Interviewer: The target is a penicillin-binding C-terminal domain-containing protein from unclassified Elusimicrobiota.

Target sequence: MLKLANRKTAPKTAAKTKTTAVLTPDYVVLDYPKNLEPITARHYAVRVGSCDCVGMDLSIDDQPWQPCRWAVGYWWFDWNNFAPGTHQLVARMHKSNGDYVLSKRRRCKVV

Starting antibody Fv, numbered sequentially along each chain: VH: QVQLQESGPGLVKPSQTLSLTCTVSAYSITSNDLWNWIRQHPGKGLEWIGYINNDDNTSYNPSLKSRVTISRDTSKNQFSLKLSSVTAADTAVYYCARMDPKTETFSWGQGTTLTVSS VL: DIQMTQSPSSLSASVGDRVTITCRASQNINKYLAWYQQKPGKVPKPLIYSASSLESGVPSRFSGSGSGTDFTLTISSLQPEDVATYFCHQSGSPRHTFGAGTKLELK

Folding the sequences together gives this model.
């Protein structure tokens, strides 16, 4: 159930004993859609995977950042009203220290 | 304290490609930052050109996108701007700038003047 | 793209006056707005970030307010050294935009 989406800012226990930052880099990745995935539905649930973080935003075609919701171990954005053609998606992961990290750009095609 | 220095030709002929380089010192361009180019036309405001990040993802001003390429050379700690098919309208002071993700404000280079003239 | 409409384009004020400059974004940019000061021949200097946070070393007579689409920079008591052009900047999307600027002069 998606009630868990409200946990995007929940504090975590302090990280367990950390090695140097070189050993466990931050990551954020668009799990879905897959690269160049054809989208034929009128609604699509974008999924973002990441390390622990305090928030997630999505930009589609460089449009303003929109918040993702946390649910079932992932960040989600319910995408609809999209035009035919190629689209580009970027996620922005917010860290507890105030920094953010951008995902690599993901391309998909709405048919 | 990050330091940025623009370098380039100063004068370029119409229809040619402008090439500028920003040398970054006291800081690594492989860090999680946005590396920007911004220009200011004579007597006018600031125009954001684009950025490149540490994963080589770019975002460009849509009015310039067809003519702009921003790239990095991590071995030299440099990032570069290429602007093709220049005209007199591209005459400006060009700045390179680092954007700090925490404040989303720029640390600016000193700027370099580019004149497009035959 | 997000347009930033900055007003006024210029103004004249006397030392001690309260000065306000506004920026309006064409779309909601939350608090992702910064204010810059640029004196002639100098690079822009940040004053305010995140709409209302004062940058280190900036005099407390400068303040910023607003969120969403409407933002204001205020100088509570104008000083001679505040003569400059002021710009707003949005980072509410990957494509950044500056306002056209406000030239502030002494009467």

Designer: Every structure and binding outcome here is computed, not measured.

Interviewer: VL Ser93, in CDR-L3, rests against target Pro64. After VL p.Ser93Thr, how well does the antibody bind?

Designer: Less well than before, the prediction says. Threonine touches target Gln63 as well as Pro64, and contacts appear elsewhere, including a salt bridge from VH Lys102 to target Asp99. But VH Thr58 and Ser59 lose their hydrogen bonds to target Arg105 and Asp62. The branched side chain may nudge the antibody out of position. The starting design remains the current lead.

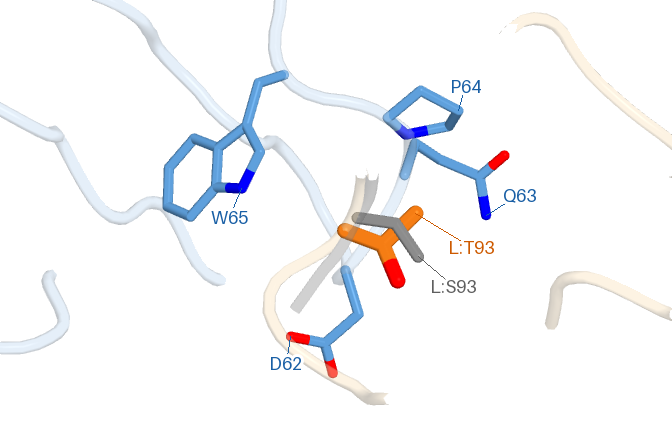
VL p.Ser93Thr beside target Asp62 to Trp65, with the old side chain gray, the new one orange and target residues blue. Throughout, dashed lines are the polar contacts of just the one model drawn; the description keeps to bonds found in a majority of the models.

Interviewer: VH Pro101, in CDR-H3, lies against target Tyr100. Is VH p.Pro101Glu an improvement?

Designer: No, a large predicted regression. The mutant has no reliable placement on the target, so its contacts can't be read. One plausible cause is repulsion, since glutamate adds negative charge where VH Asp100 already sits close to target Asp99.

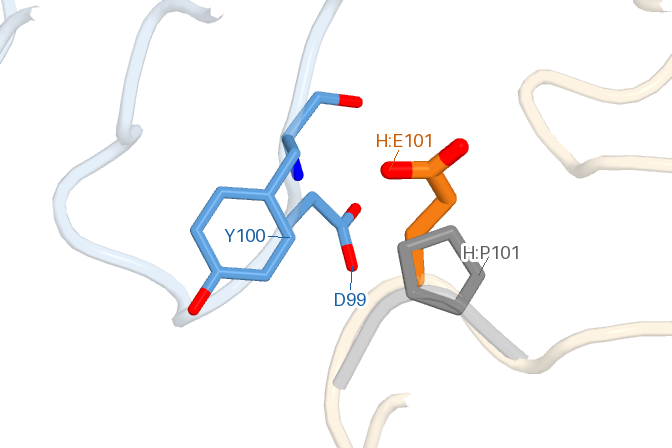
VH p.Pro101Glu with target Asp99 and Tyr100.

Interviewer: In CDR-L3, VL Ser93 touches target Pro64, and VL Arg95 forms a salt bridge with target Asp62. Does VL p.Ser93Tyr + p.Arg95Thr make the antibody stick better?

Designer: No, it makes modelled binding worse. Tyrosine reaches target Gln63 and Pro64, and threonine still touches Asp62, but the salt bridge is gone. So are the VH Ser59 hydrogen bond to that aspartate and the VL Ile2 contact with target Pro64. A looser hold on Asp62 could explain it, though the two swaps can't be separated.

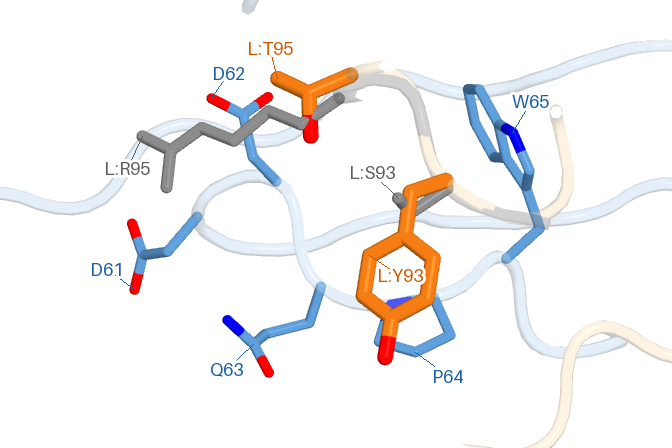
VL p.Ser93Tyr + p.Arg95Thr with target Asp61 to Trp65.

Interviewer: In CDR-L1, VL Gln27 grazes target Pro64, and VL Tyr32 only brushes target Arg92 and His94. Does VL p.Gln27Val + p.Tyr32Arg give better affinity than the current lead has?

Designer: Yes, better predicted affinity, and this mutant becomes the current lead. Valine still only grazes target Pro64, while the new arginine sits near target Arg92, a pairing of like charges that would normally be unfavorable. The contacts don't explain the gain, and neither swap can take the credit alone. Both carry forward.

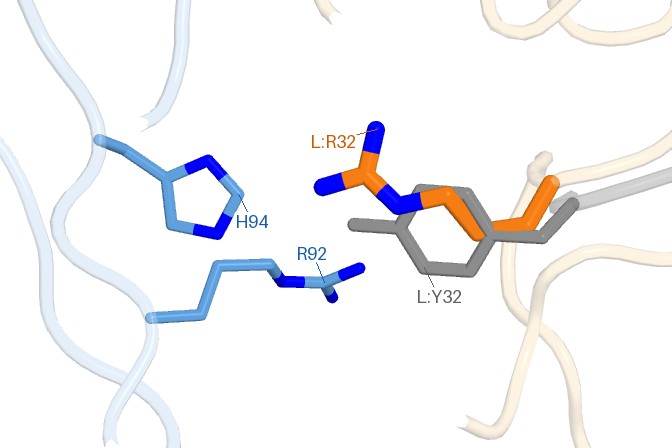
VL p.Tyr32Arg with target Arg92 and His94.

Interviewer: VH Lys102, in CDR-H3, lies along target Asn97, Gly98 and Asp99, while VL Ser93 meets target Pro64. How does binding look after VH p.Lys102Asp + VL p.Ser93Gln?

Designer: Far weaker than before in the prediction, with no dependable binding arrangement. Replacing a positive charge with a negative one beside target Asp99 is a likely problem, but the longer side chain at VL 93 could contribute too.

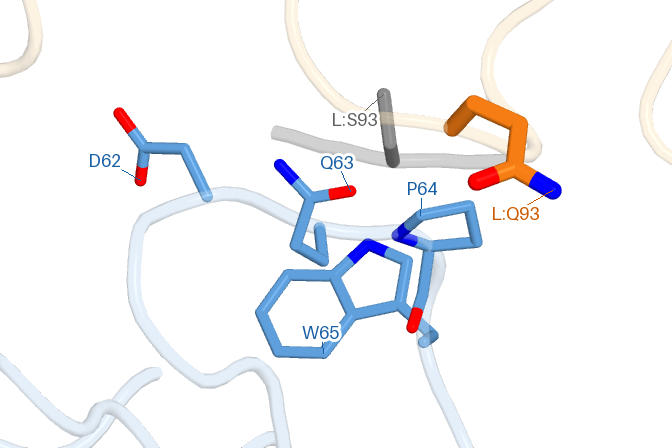
VL p.Ser93Gln, laid onto the earlier design's pose, with target Asp62 to Trp65.

Interviewer: VL Arg32 is near target Arg92, and VL Arg95 presses against target Asp62. Does VL p.Arg32Lys + p.Arg95Gly represent an improvement?

Designer: No, a large computed regression. Lysine keeps the like charge near target Arg92, and glycine makes no lasting target contact. VH Ser59 also loses its hydrogen bond to target Asp62, and VL Ser93 comes away from target Pro64. I suspect the glycine, which removes a side chain and may loosen CDR-L3, but this pair doesn't isolate it.

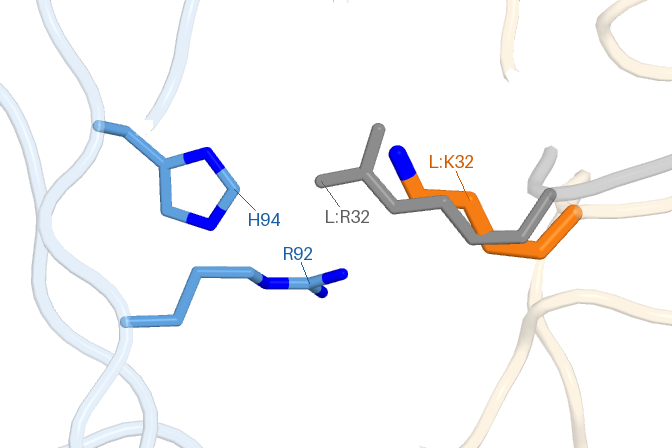
VL p.Arg32Lys with target Arg92 and His94.

Interviewer: VH Ser59, in CDR-H2, hydrogen-bonds to target Asp62, and VH Pro101 sits against target Tyr100. Does VH p.Ser59Gly + p.Pro101Glu help the antibody stick?

Designer: No, predicted binding gets much worse, and the complex is too uncertain to inspect. The glutamate was already very damaging on its own in the starting design. Losing the serine hydroxyl may add to that, but its cost is unknown.

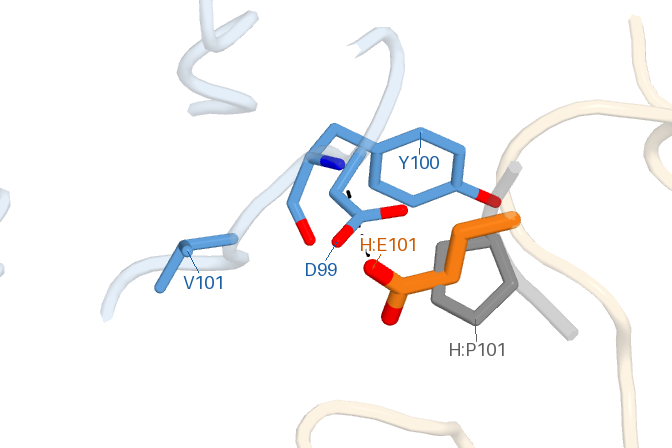
VH p.Pro101Glu with target Asp99, Tyr100 and Val101.

Interviewer: VH Ser59 and VL Arg95 both contact target Asp62. Does VH p.Ser59Thr + VL p.Arg95Tyr beat the current lead's affinity?

Designer: No, expected affinity is far poorer, and no convincing complex emerges. Threonine keeps a hydroxyl but adds a methyl, while tyrosine replaces a flexible cation with a neutral ring. Together they may spoil both shape and charge around that aspartate.

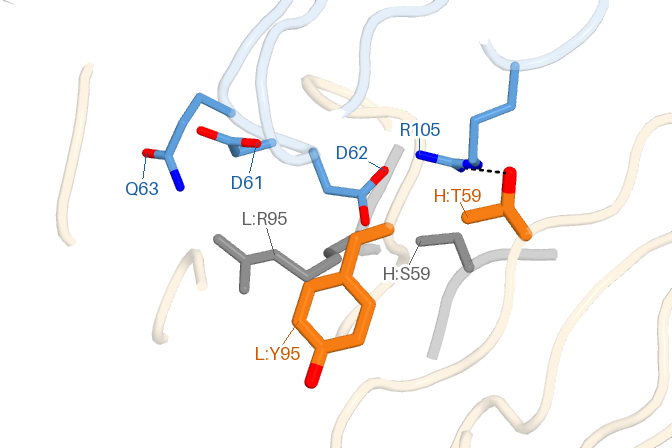
VH p.Ser59Thr + VL p.Arg95Tyr with target Asp61, Asp62, Gln63 and Arg105.

Interviewer: VL p.Arg95Lys changes only the arginine lying against target Asp62, and keeps its charge. How well does that mutant bind?

Designer: Much less well, by prediction. Lysine holds no steady contact with the target. Positive charge alone therefore seems insufficient. Arginine's longer reach and flat guanidinium group, which can donate several hydrogen bonds, probably suit this site in a way lysine's amine doesn't.

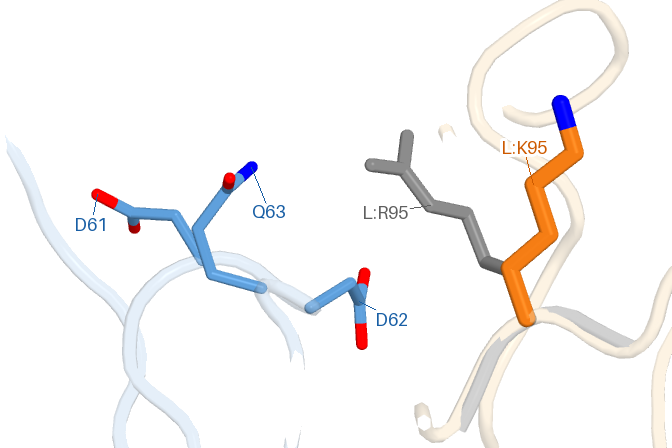
VL p.Arg95Lys with target Asp61, Asp62 and Gln63.

Interviewer: VH Lys102 runs along target Asn97 to Asp99. Is VH p.Lys102Gly an improvement?

Designer: No, a severe predicted regression, with no trustworthy placement. Glycine introduces no negative charge, so repulsion like that proposed for aspartate isn't needed to do harm here. Both replacements remove a long, positive side chain from beside target Asp99, which may be the shared cause.

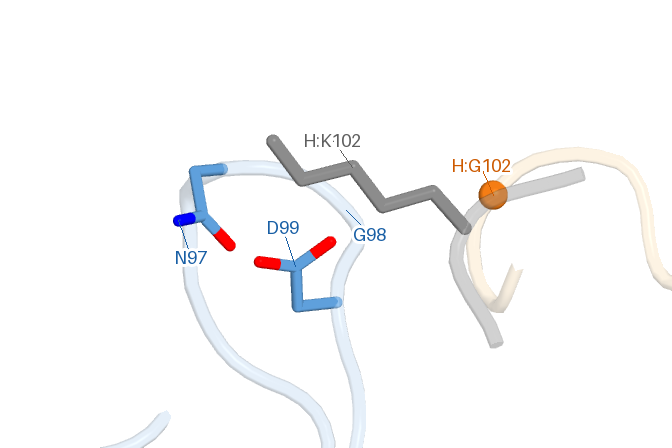
VH p.Lys102Gly with target Asn97, Gly98 and Asp99.

Interviewer: VL Val27 skims target Pro64, and VL Ser93 rests on it. Does VL p.Val27Leu + p.Ser93Thr make the antibody hold on better?

Designer: No, modelled binding is far worse, and the antibody finds no clear position. Both swaps add bulk around the same target proline, so crowding is possible. The threonine was unfavorable alone, but in the starting design, so I can't assign the larger drop to leucine.

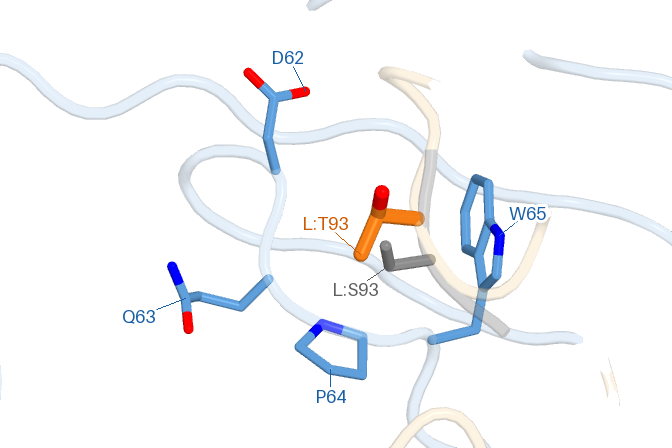
VL p.Ser93Thr with target Asp62 to Trp65.

Interviewer: VH Leu34, in CDR-H1, lightly touches target Tyr100 and Leu102, and VL Arg95 contacts target Asp62. Does VH p.Leu34Trp + VL p.Arg95Lys give better affinity?

Designer: No, much poorer computed affinity, with no reliable contacts to examine. The lysine alone already caused a large drop from this same lead, so the mutant says little about whether tryptophan fits.

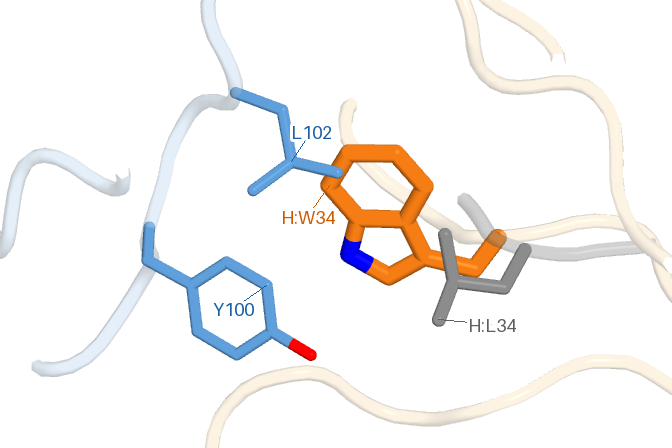
VH p.Leu34Trp with target Tyr100 and Leu102.

Interviewer: VL Ser93 touches target Pro64, next to the backbone hydrogen bond between VL Gly92 and target Trp65. How well does the antibody bind after VL p.Ser93Pro?

Designer: It is predicted to bind far less well, and its position on the target becomes uncertain. Proline restricts the backbone and removes its amide hydrogen, which could bend CDR-L3 away from the shape that the neighboring bond needs.

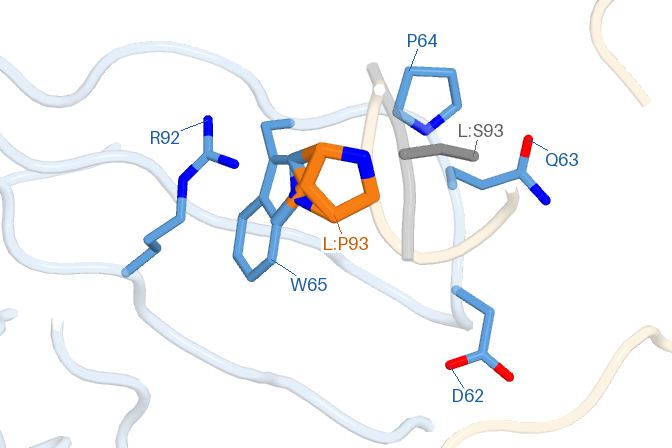
VL p.Ser93Pro with target Asp62 to Trp65 and Arg92.

Interviewer: VH Pro101 leans on the ring of target Tyr100. Does VH p.Pro101Thr represent an improvement?

Designer: Yes, a predicted improvement, and it joins the two VL swaps in the current lead. Threonine keeps the contact with target Tyr100 and adds a hydrogen bond to target Asp99. VL Arg32 also now lies against target Arg92. A small, neutral hydrogen-bond donor probably suits the aspartate that glutamate would repel, and the proline ring itself appears dispensable.

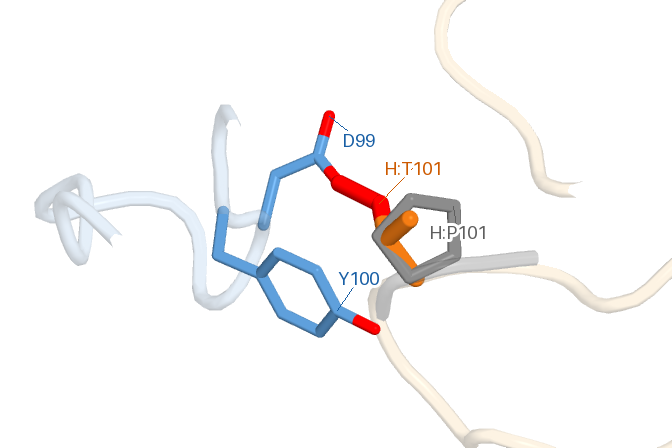
VH p.Pro101Thr with target Asp99 and Tyr100.

Interviewer: VL Gly92 bonds backbone to backbone with target Trp65. Does VL p.Gly92Pro make the antibody stick better?

Designer: No, it makes predicted binding much worse, leaving no credible bound structure. Glycine can adopt backbone angles that proline can't, and proline has no amide hydrogen to donate. Either difference could disrupt the pairing with the target's backbone.

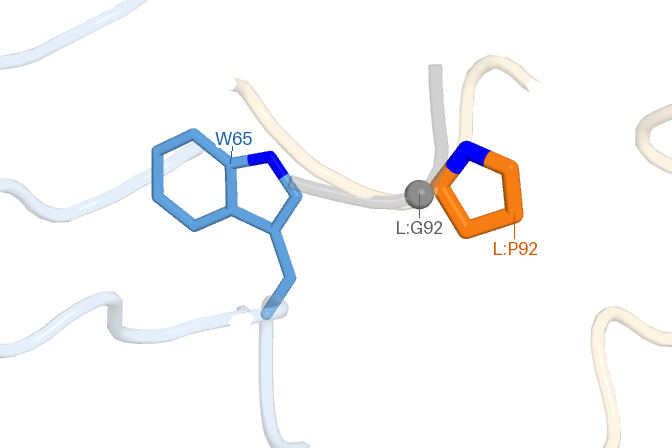
VL p.Gly92Pro with target Trp65.

Interviewer: VH Asp55, in CDR-H2, sits against target Lys104 and forms a salt bridge with it. Does VH p.Asp55Arg give better affinity than the current lead has?

Designer: No, poorer modelled affinity. Arginine finds hydrogen bonds to the backbone of target Asp26 and Leu102, but the salt bridge disappears. So do the VH Ser59 bond to target Asp62 and the packing of VL Arg32 against target Arg92. The new bonds apparently don't repay those losses, and the aspartate stays.

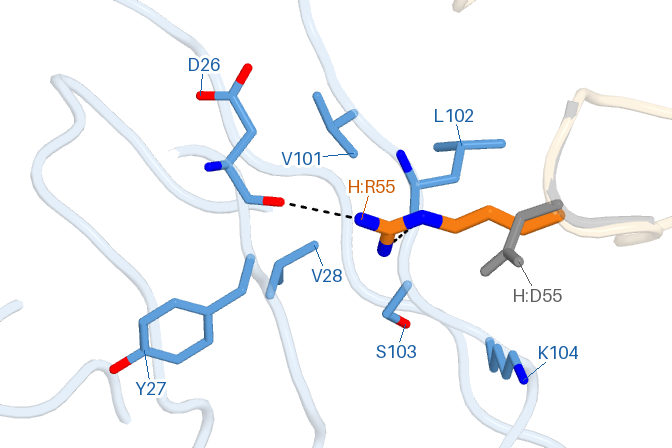
VH p.Asp55Arg with target Asp26 to Val28 and Val101 to Lys104.

Interviewer: Which design comes out best overall?

Designer: The one carrying VH p.Pro101Thr + VL p.Gln27Val + VL p.Tyr32Arg. It is predicted to bind far better than the start, and its interface is modelled with confidence.

Final sequence: VH: QVQLQESGPGLVKPSQTLSLTCTVSAYSITSNDLWNWIRQHPGKGLEWIGYINNDDNTSYNPSLKSRVTISRDTSKNQFSLKLSSVTAADTAVYYCARMDTKTETFSWGQGTTLTVSS VL: DIQMTQSPSSLSASVGDRVTITCRASVNINKRLAWYQQKPGKVPKPLIYSASSLESGVPSRFSGSGSGTDFTLTISSLQPEDVATYFCHQSGSPRHTFGAGTKLELK

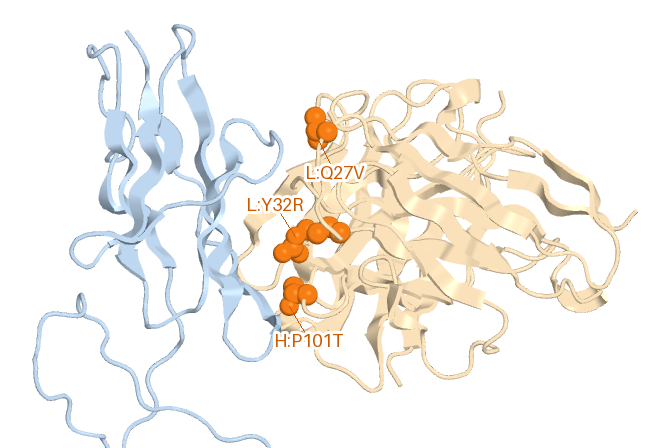
The whole final complex, with the target pale blue, the binder pale orange and side chains that differ from the start as orange spheres.

Interviewer: So what does this target want from a binder?

Designer: The predictions favor holding three patches. Along target Asp62 to Trp65, they favor arginine at VL 95 and the hydroxyl of VH Ser59, both meeting Asp62. VL Gly92 supplies the backbone bond to target Trp65, a small serine at VL 93 fits against target Pro64, and VL Pro94 adds packing, though no swap tests it.

At target Asn97 to Tyr100, they favor a small, neutral donor such as threonine at VH 101 and the long, positive lysine at VH 102. At target Ser103 to Arg105, they favor an acid at VH 55 facing Lys104, with VH Asn57 and Thr58 hydrogen-bonding alongside. VL Val27 and Arg32 are favored as a pair, for reasons that remain unclear.

They argue against acids at VH 101 or 102, glycine at VH 102, charge reversal at VH 55, proline at VL 92 or 93, extra bulk at VL 93, and replacing VL Arg95, even with lysine. New contacts look most useful when the existing ones survive.